Student: The target is the ATP synthase epsilon chain from Thermodesulfobacteriota: MRLKILVPAGLFLDRPVDKILAESTQGGFCLLPKHIDMASALAPGILTYVAGGEPHHLALNGGVLVKKGDAVRISSRAAVAGGLGELEAQVLRMQKEAAEAENSARKAVAKLEAGFVRTLIKVETA

The starting design is a 75-residue minibinder: MIYELEFKNGNTVKAKKLGILYPDIGVIFYKKLEDGSEIDLYLFRNDDNPDEYTLIIPLFGKLKFFVVVKVERID

In silico complex, binder last:
Amino acid sequence: MRLKILVPAGLFLDRPVDKILAESTQGGFCLLPKHIDMASALAPGILTYVAGGEPHHLALNGGVLVKKGDAVRISSRAAVAGGLGELEAQVLRMQKEAAEAENSARKAVAKLEAGFVRTLIKVETA
Amino acid sequence: MIYELEFKNGNTVKAKKLGILYPDIGVIFYKKLEDGSEIDLYLFRNDDNPDEYTLIIPLFGKLKFFVVVKVERID
């Protein structure tokens, strides 16, 4: 299974992996090579992957994960590698910022009169 | 940089690009709404149909999926 992680600055990671543990907005989940195809909204949190028999940890600032066959592709606004203890403070800050941003986005979408959101609704129902 | 994303039904949206398009993955776009909030748009390459992209927009813990047929810089 091959994991690719894209951030704005560039390709953060591209390597073969045996297992991925990720945090979705709906809770934690595990990907093995035989897992069915899927997409998930990632929460700010720790992604762990196993390669060469060793766990590796990343902090991701949200994003989207897409698995198709053996390919796992992640797009995120930020990724940081490190030890779990080092990453915990990063994740807590990311989680706080995400909660504040989601409250703001809920207010914008609740108006439904924003031209951008209205266009998306038209595309979805067409 | 400002881009126009054309959906399969002919409708379009404009969004700003965040970062560089990667051939095997895609690129992040974002849209700033009137109240200053931002919505992220994740464009992924469709390996089964290279003329199309899958646009994934996370809203309220759910993913909305759209087919984008054209991506064009307009500024």
């Amino acid at each position: 299974m091959r994991l690719k992680i894209l951030v704005p600055a560039g390709l953060f990671l591209d390597r073969p992996v045996d297992k991925i543990l990720a945090e979705s907005t709906q809770g934690g989940f595990c990907l093995l090579p035989k897992h069915i195809d899927m997409a998930s909204a990632l929460a700010p949190g720790i992604l762990t992957y196993v390669a060469g028999g060793e766990p590796h940890h990343l902090a991701l600032n949200g994003g989207v994960l897409v698995k198709k066959g053996d390919a796992v592709r992640i797009s995120s606004r930020a990724a940081v590698a490190g030890g779990l203890g080092e990453l915990e403070a990063q994740v807590l800050r990311m989680q706080k910022e995400a909660a504040e941003a989601e409250n703001s986005a809920r207010k914008a979408v609740a108006k439904l009169e924003a031209g951008f959101v209205r266009t998306l609704i038209k595309v979805e129902t067409a | 940089m400002i881009y126009e994303l054309e959906f399969k039904n002919g409708n379009t949206v404009k969004a700003k690009k965040l970062g560089i398009l990667y051939p095997d993955i895609g690129v992040i776009f974002y849209k700033k709404l009137e109240d200053g909030s931002e919505i992220d748009l994740y464009l992924f390459r469709n390996d089964d149909n290279p003329d199309e992209y899958t646009l994934i927009i996370p809203l309220f813990g759910k993913l909305k999926f759209f087919v984008v047929v054209k991506v064009e810089r307009i500024d």

How does it sit?

Tutor: Its strands meet both the target's strands and its helices. Binder Tyr42, Phe44 and Ile56 gather around target Val64, while binder Glu38 and Asp40 form salt bridges with target Arg77. On the helical side, binder Val13, Ile39 and Leu41 contact target Phe116, and binder Phe7 and Phe66 cover target Leu120 and Val123. Every structure here, and every gain, loss or neutral effect, is a computed estimate rather than a measurement.

Student: The first trial is D35N. Binder Asp35, in a loop, rests against target Ala108. What happens?

Tutor: It comes out ahead in the prediction and becomes the incumbent, the design on which new swaps are made. Asn35 hydrogen-bonds to target Ser104, including its backbone, probably because an amide can donate hydrogen bonds where a carboxylate cannot.

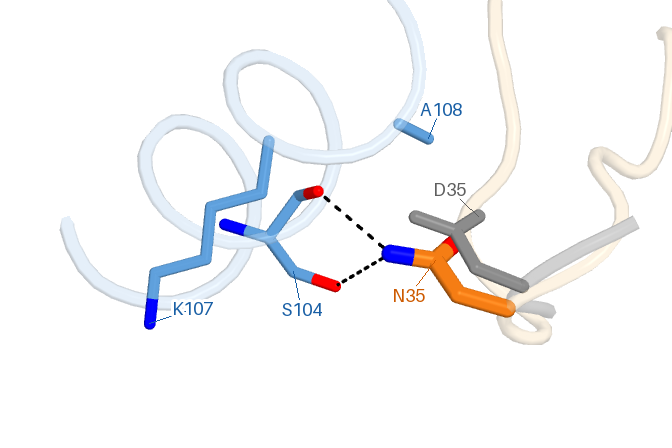
D35N near target Ser104, Lys107 and Ala108, with the old side chain gray, the new one orange and target residues blue. In every panel, a dashed line is a polar contact in that particular model; the text follows the consensus of the predictions, so the two can differ.

Student: What about I39F, where the binder's strand touches target Phe116?

Tutor: That is predicted to diminish binding greatly, so it is dropped. Phe39 keeps that contact and adds target Ala105 and Val109. Extra contacts don't explain a loss, though the ring may crowd the helices.

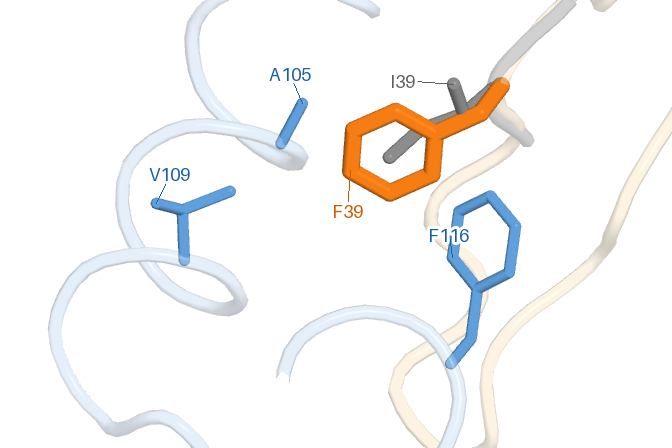
I39F with target Ala105, Val109 and Phe116.

Student: I74V changes a binder loop residue with no lasting target contact. Does it matter?

Tutor: The prediction is essentially unchanged, and Ile74 stays. Valine makes no steady contact either.

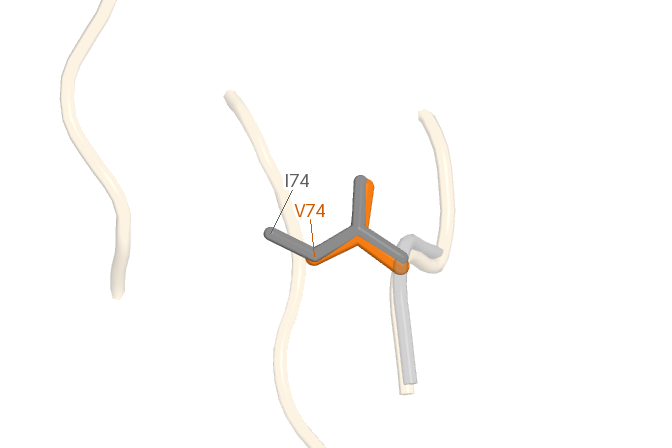
I74V, with no target residue close enough to draw.

Student: Next come V27I, D48A and I56V together. Binder Val27 grazes target Leu6, Asp48 pairs with target Lys68, and Ile56 presses on target Val64.

Tutor: They come out far behind in the prediction and are discarded. The binder has no reliable placement. Losing a salt bridge or altering strand packing could matter, but no single swap can be blamed.

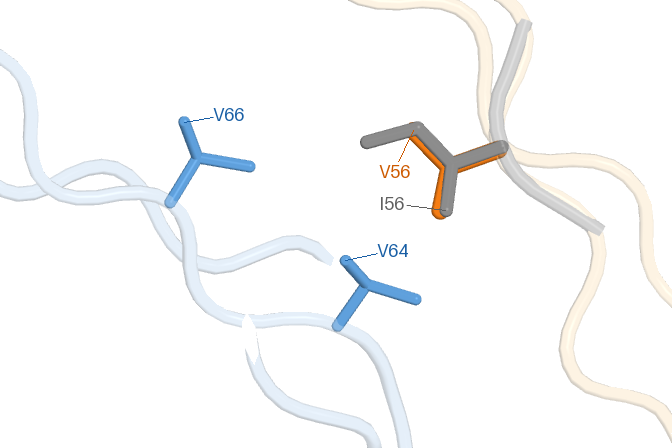
I56V with target Val64 and Val66.

Student: And L18Q? Binder Leu18, in a loop, lies against target Pro8 and Arg77.

Tutor: The swap is predicted to diminish binding sharply, so leucine stays. Gln18 retains only the proline contact. Leucine's hydrocarbon may better suit both that ring and arginine's nonpolar stem.

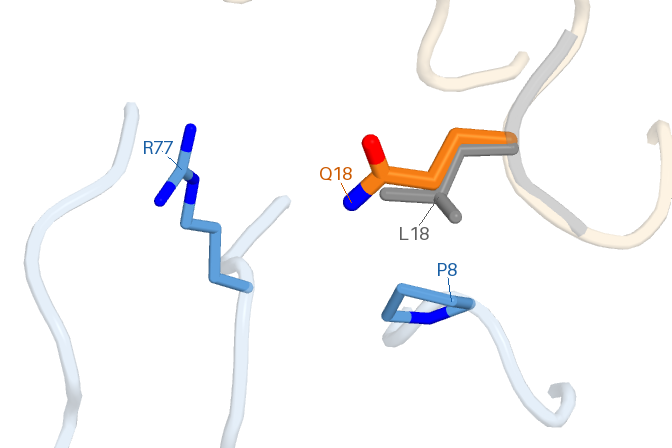
L18Q with target Pro8 and Arg77.

Student: How about N35H, D47K and K64R? Binder Asn35 hydrogen-bonds to target Ser104, Asp47 brushes target Lys68 and Arg73, and Lys64 pairs with target Glu124.

Tutor: This trial comes out far behind in the prediction, and the incumbent stands. The pose is too uncertain to assign contacts. Lys47 might repel those positive neighbours, but its effect isn't isolated.

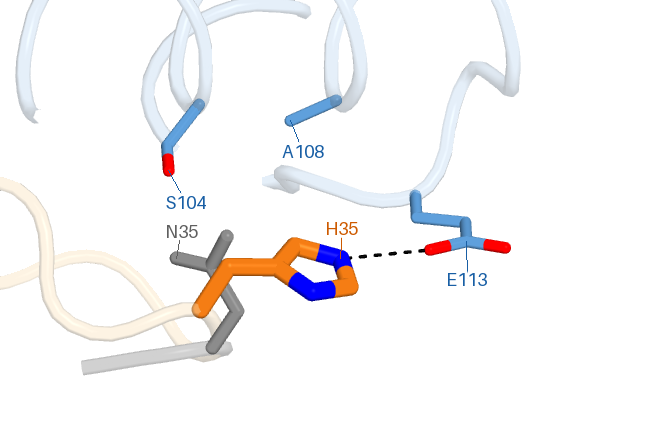
N35H with target Ser104, Ala108 and Glu113.

Student: Y42S replaces the binder tyrosine lying across target Gly63, Val64 and Ser75. What follows?

Tutor: Predicted binding is greatly diminished, and Tyr42 is kept. Ser42 hydrogen-bonds to target Ser75, which apparently cannot replace a broad ring covering this surface.

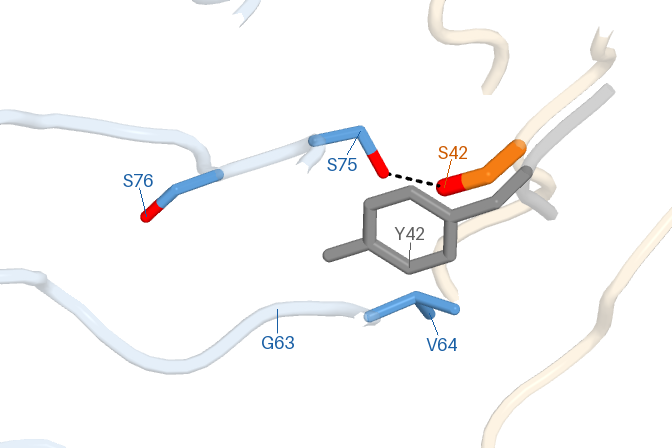
Y42S with target Gly63, Val64, Ser75 and Ser76.

Student: Consider N11D, I28V and L33I. In the incumbent, these positions contact target Val123, Ser76 and Ala108, respectively.

Tutor: The set comes out far behind in the prediction and is dropped. Asp11 only skims target Thr119 and Lys122, while Val28 and Ile33 hold no steady contact. Binder Asn35 also loses its bond to the target backbone. Several small losses may add up.

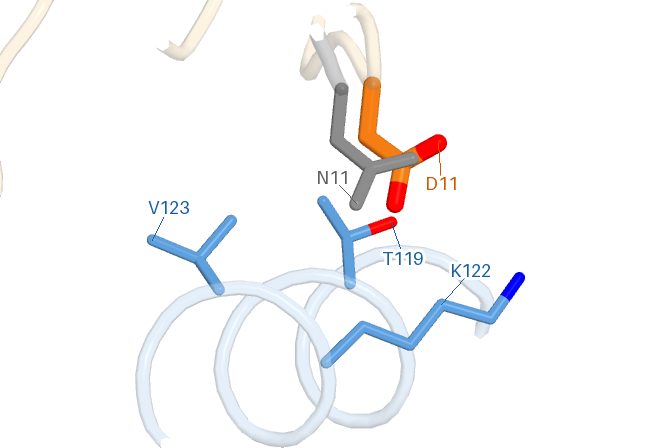
N11D with target Thr119, Lys122 and Val123.

Student: What does G19F do? Binder Gly19 is a loop residue just reaching target Pro8.

Tutor: It is predicted to diminish binding severely, so glycine remains. No dependable pose emerges. Perhaps the loop needs glycine's flexibility or lacks room for a ring.

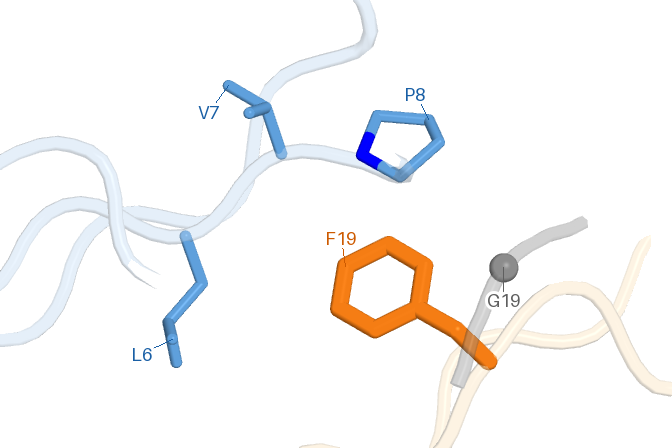
G19F with target Leu6, Val7 and Pro8.

Student: Now T12K, I20P and Y22E. Binder Thr12 grazes target Thr119, Ile20 brushes target Leu6 and Pro8, and Tyr22 leans on target Leu6 and Leu11.

Tutor: Together they are predicted to boost binding, and all three join the incumbent. Lys12 still grazes target Thr119, Pro20 nestles against target Leu6, Pro8 and Gly10, and Glu22 keeps target Leu6. Proline may stiffen the loop in a useful shape, though the credit cannot be divided.

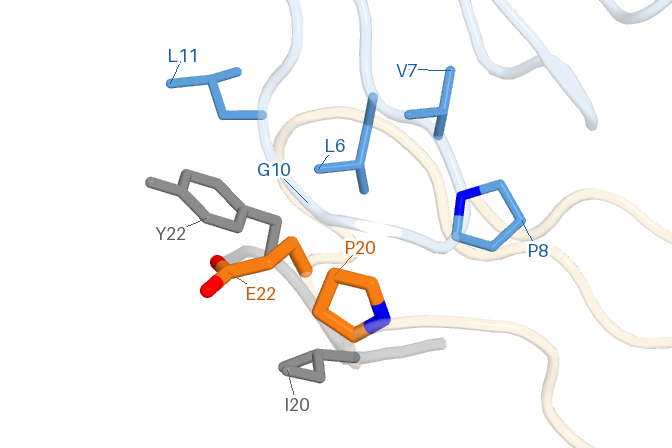
I20P and Y22E with target Leu6, Val7, Pro8, Gly10 and Leu11.

Student: And S37K? Binder Ser37 sits against Ser104 and Ala105 on a target helix.

Tutor: Lysine comes out behind in the prediction and isn't kept. It holds only the alanine contact, and binder Pro20 slips off target Leu6 and Pro8. A long side chain may fit poorly so near the helix.

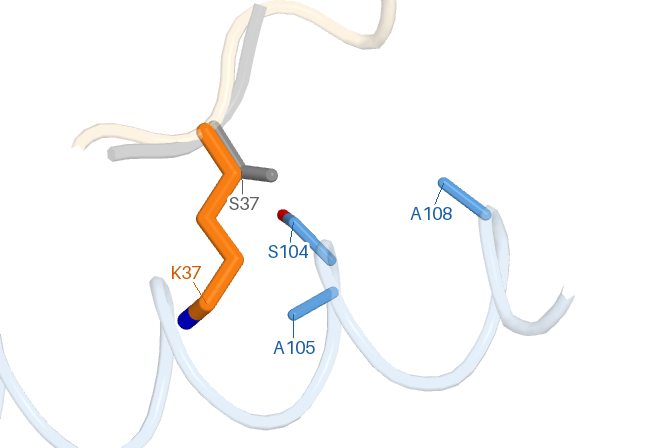
S37K with target Ser104, Ala105 and Ala108.

Student: F66H changes the binder ring touching target Leu120, Val123 and Glu124. How does it fare?

Tutor: It comes out about level in the prediction, and the incumbent keeps Phe66. His66 touches only target Val123, suggesting the wider coverage is dispensable.

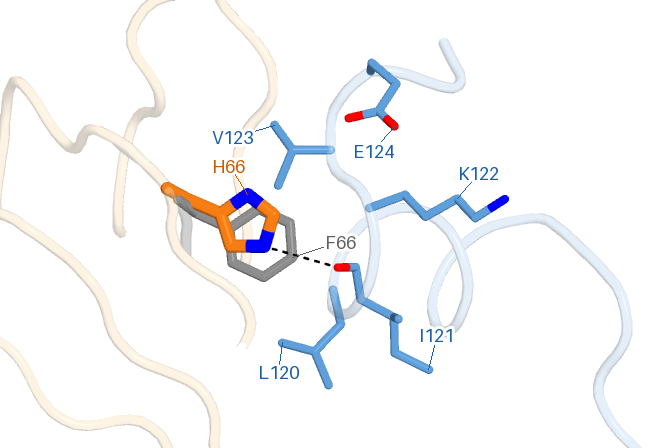
F66H with target residues Leu120 through Glu124.

Student: L18D returns to the binder leucine beside target Pro8 and Arg77. What does an acid do?

Tutor: It is predicted to diminish binding, so Leu18 stays. Asp18 scarcely reaches the proline and forms no salt bridge with the arginine, while binder Pro20 and Glu22 lose target Leu6. As with glutamine, a polar group seems a poor substitute for nonpolar packing.

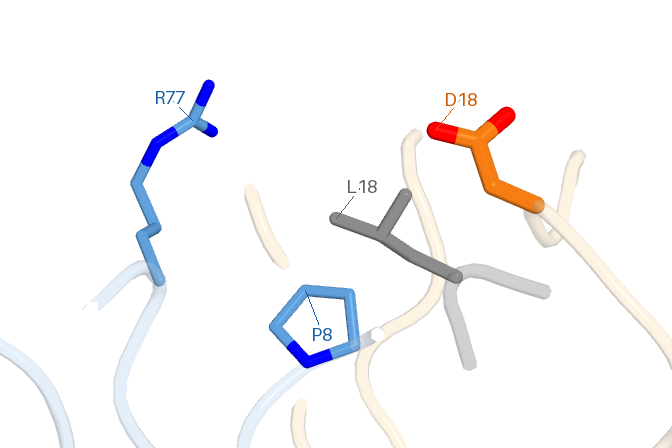
L18D with target Pro8 and Arg77.

Student: What about N35I, F60W and G61L, all in binder loops? Asn35 bonds to target Ser104, Phe60 contacts target Glu102, Ala105, Arg106 and Val109, and Gly61 has a backbone hydrogen bond with target Thr25.

Tutor: In the prediction they come out far behind, and none is retained. Ile35 has no lasting contact. Trp60 keeps target Glu102 and Arg106 and gains a backbone bond with target Thr25, while Leu61 makes one with target Gln26. Binder Asn11 and Val13 lose their helix contacts, so the combination may unsettle that whole side.

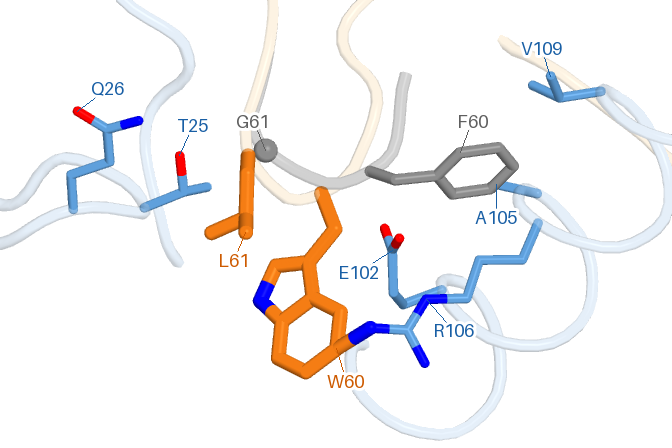
F60W and G61L with target Thr25, Gln26, Glu102, Ala105, Arg106 and Val109.

Student: D24E lengthens a binder loop residue that has a backbone hydrogen bond with target Arg73. What then?

Tutor: It comes out behind in the prediction, leaving Asp24 in place. Glu24 makes the same bond, so the contacts don't explain the difference.

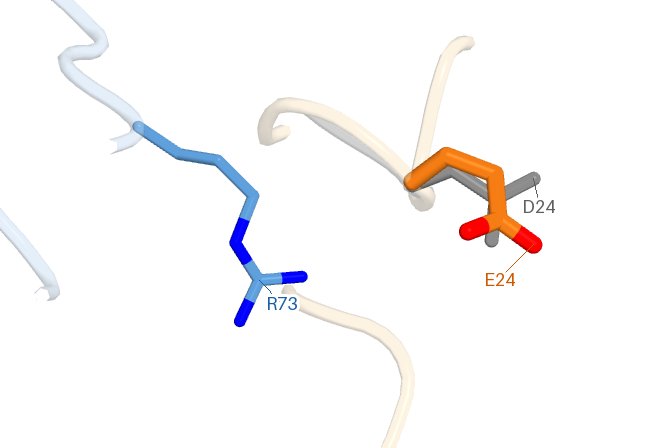
D24E with target Arg73.

Student: And L21M, at a binder loop position without steady target contact?

Tutor: This swap is predicted to boost binding and enters the incumbent. Met21 has no steady contact either. Binder Asp24 gains a salt bridge with target Lys4, binder Ile28 trades target Ser76 for Leu6, and binder Pro20 loses target Leu6 and Pro8. The benefit may be indirect, through a shift of the loop.

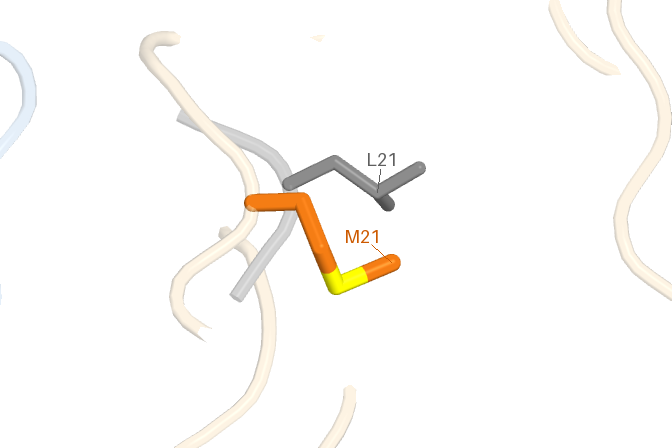
L21M, with no target residue close enough to draw.

Student: What of S37L, at the binder serine against target Ser104 and Ala105?

Tutor: Leucine comes out behind in the prediction and is dropped. It keeps only the alanine contact. Binder Asn35 loses its bond to the target backbone, and binder Glu38 its salt bridge with target Arg77. Since both lysine and leucine fall behind, size is the likelier problem than charge.

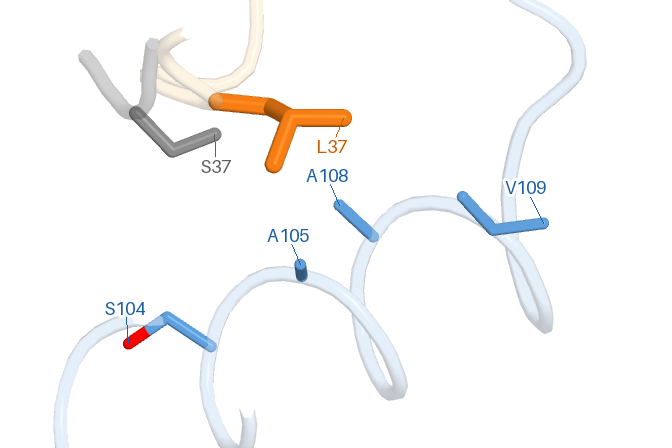
S37L with target Ser104, Ala105, Ala108 and Val109.

Student: Which design is best overall?

Tutor: The one carrying T12K, I20P, L21M, Y22E and D35N. It comes out far ahead of the start in the prediction, with a confidently modelled interface: MIYELEFKNGNKVKAKKLGPMEPDIGVIFYKKLENGSEIDLYLFRNDDNPDEYTLIIPLFGKLKFFVVVKVERID

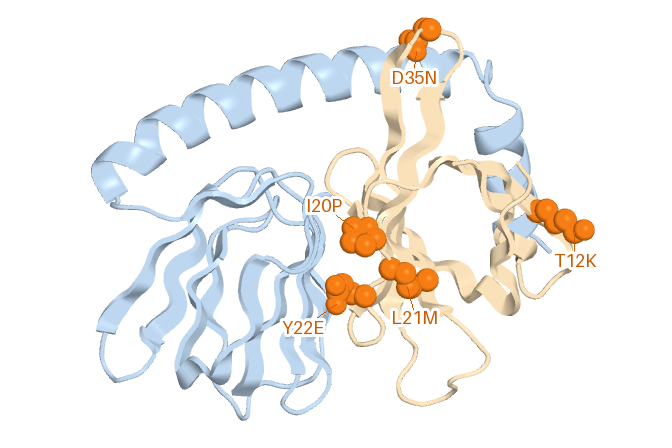
The final complex, with the target pale blue, the binder pale orange and side chains that differ from the start as orange spheres.

Student: So what does this target want from a binder?

Tutor: The predictions favor nonpolar coverage of its strands and adjoining loops, with a broad ring at binder position 42 over target Val64 and leucine at 18 against target Pro8 and Arg77. Along the helices, they favor a close fit over bulk: binder Ile39 on target Phe116, a small Ser37, and Asn35 hydrogen-bonding to target Ser104.

Binder acids at 24, 38, 40, 47 and 48 meet the target's Lys4, Lys68, Arg73 and Arg77 in the model, although no trial removes one of those charges alone. The favored binder loop has Gly19, Met21 and the shorter acid at 24, with Pro20 and Glu22 supported only as a group with Lys12. Binder positions 66 and 74 tolerate the swaps tried.

The predictions argue against polar replacements at binder position 18, added bulk at 19, 37 or 39, and trading the ring at 42 for a small hydrogen-bonding side chain.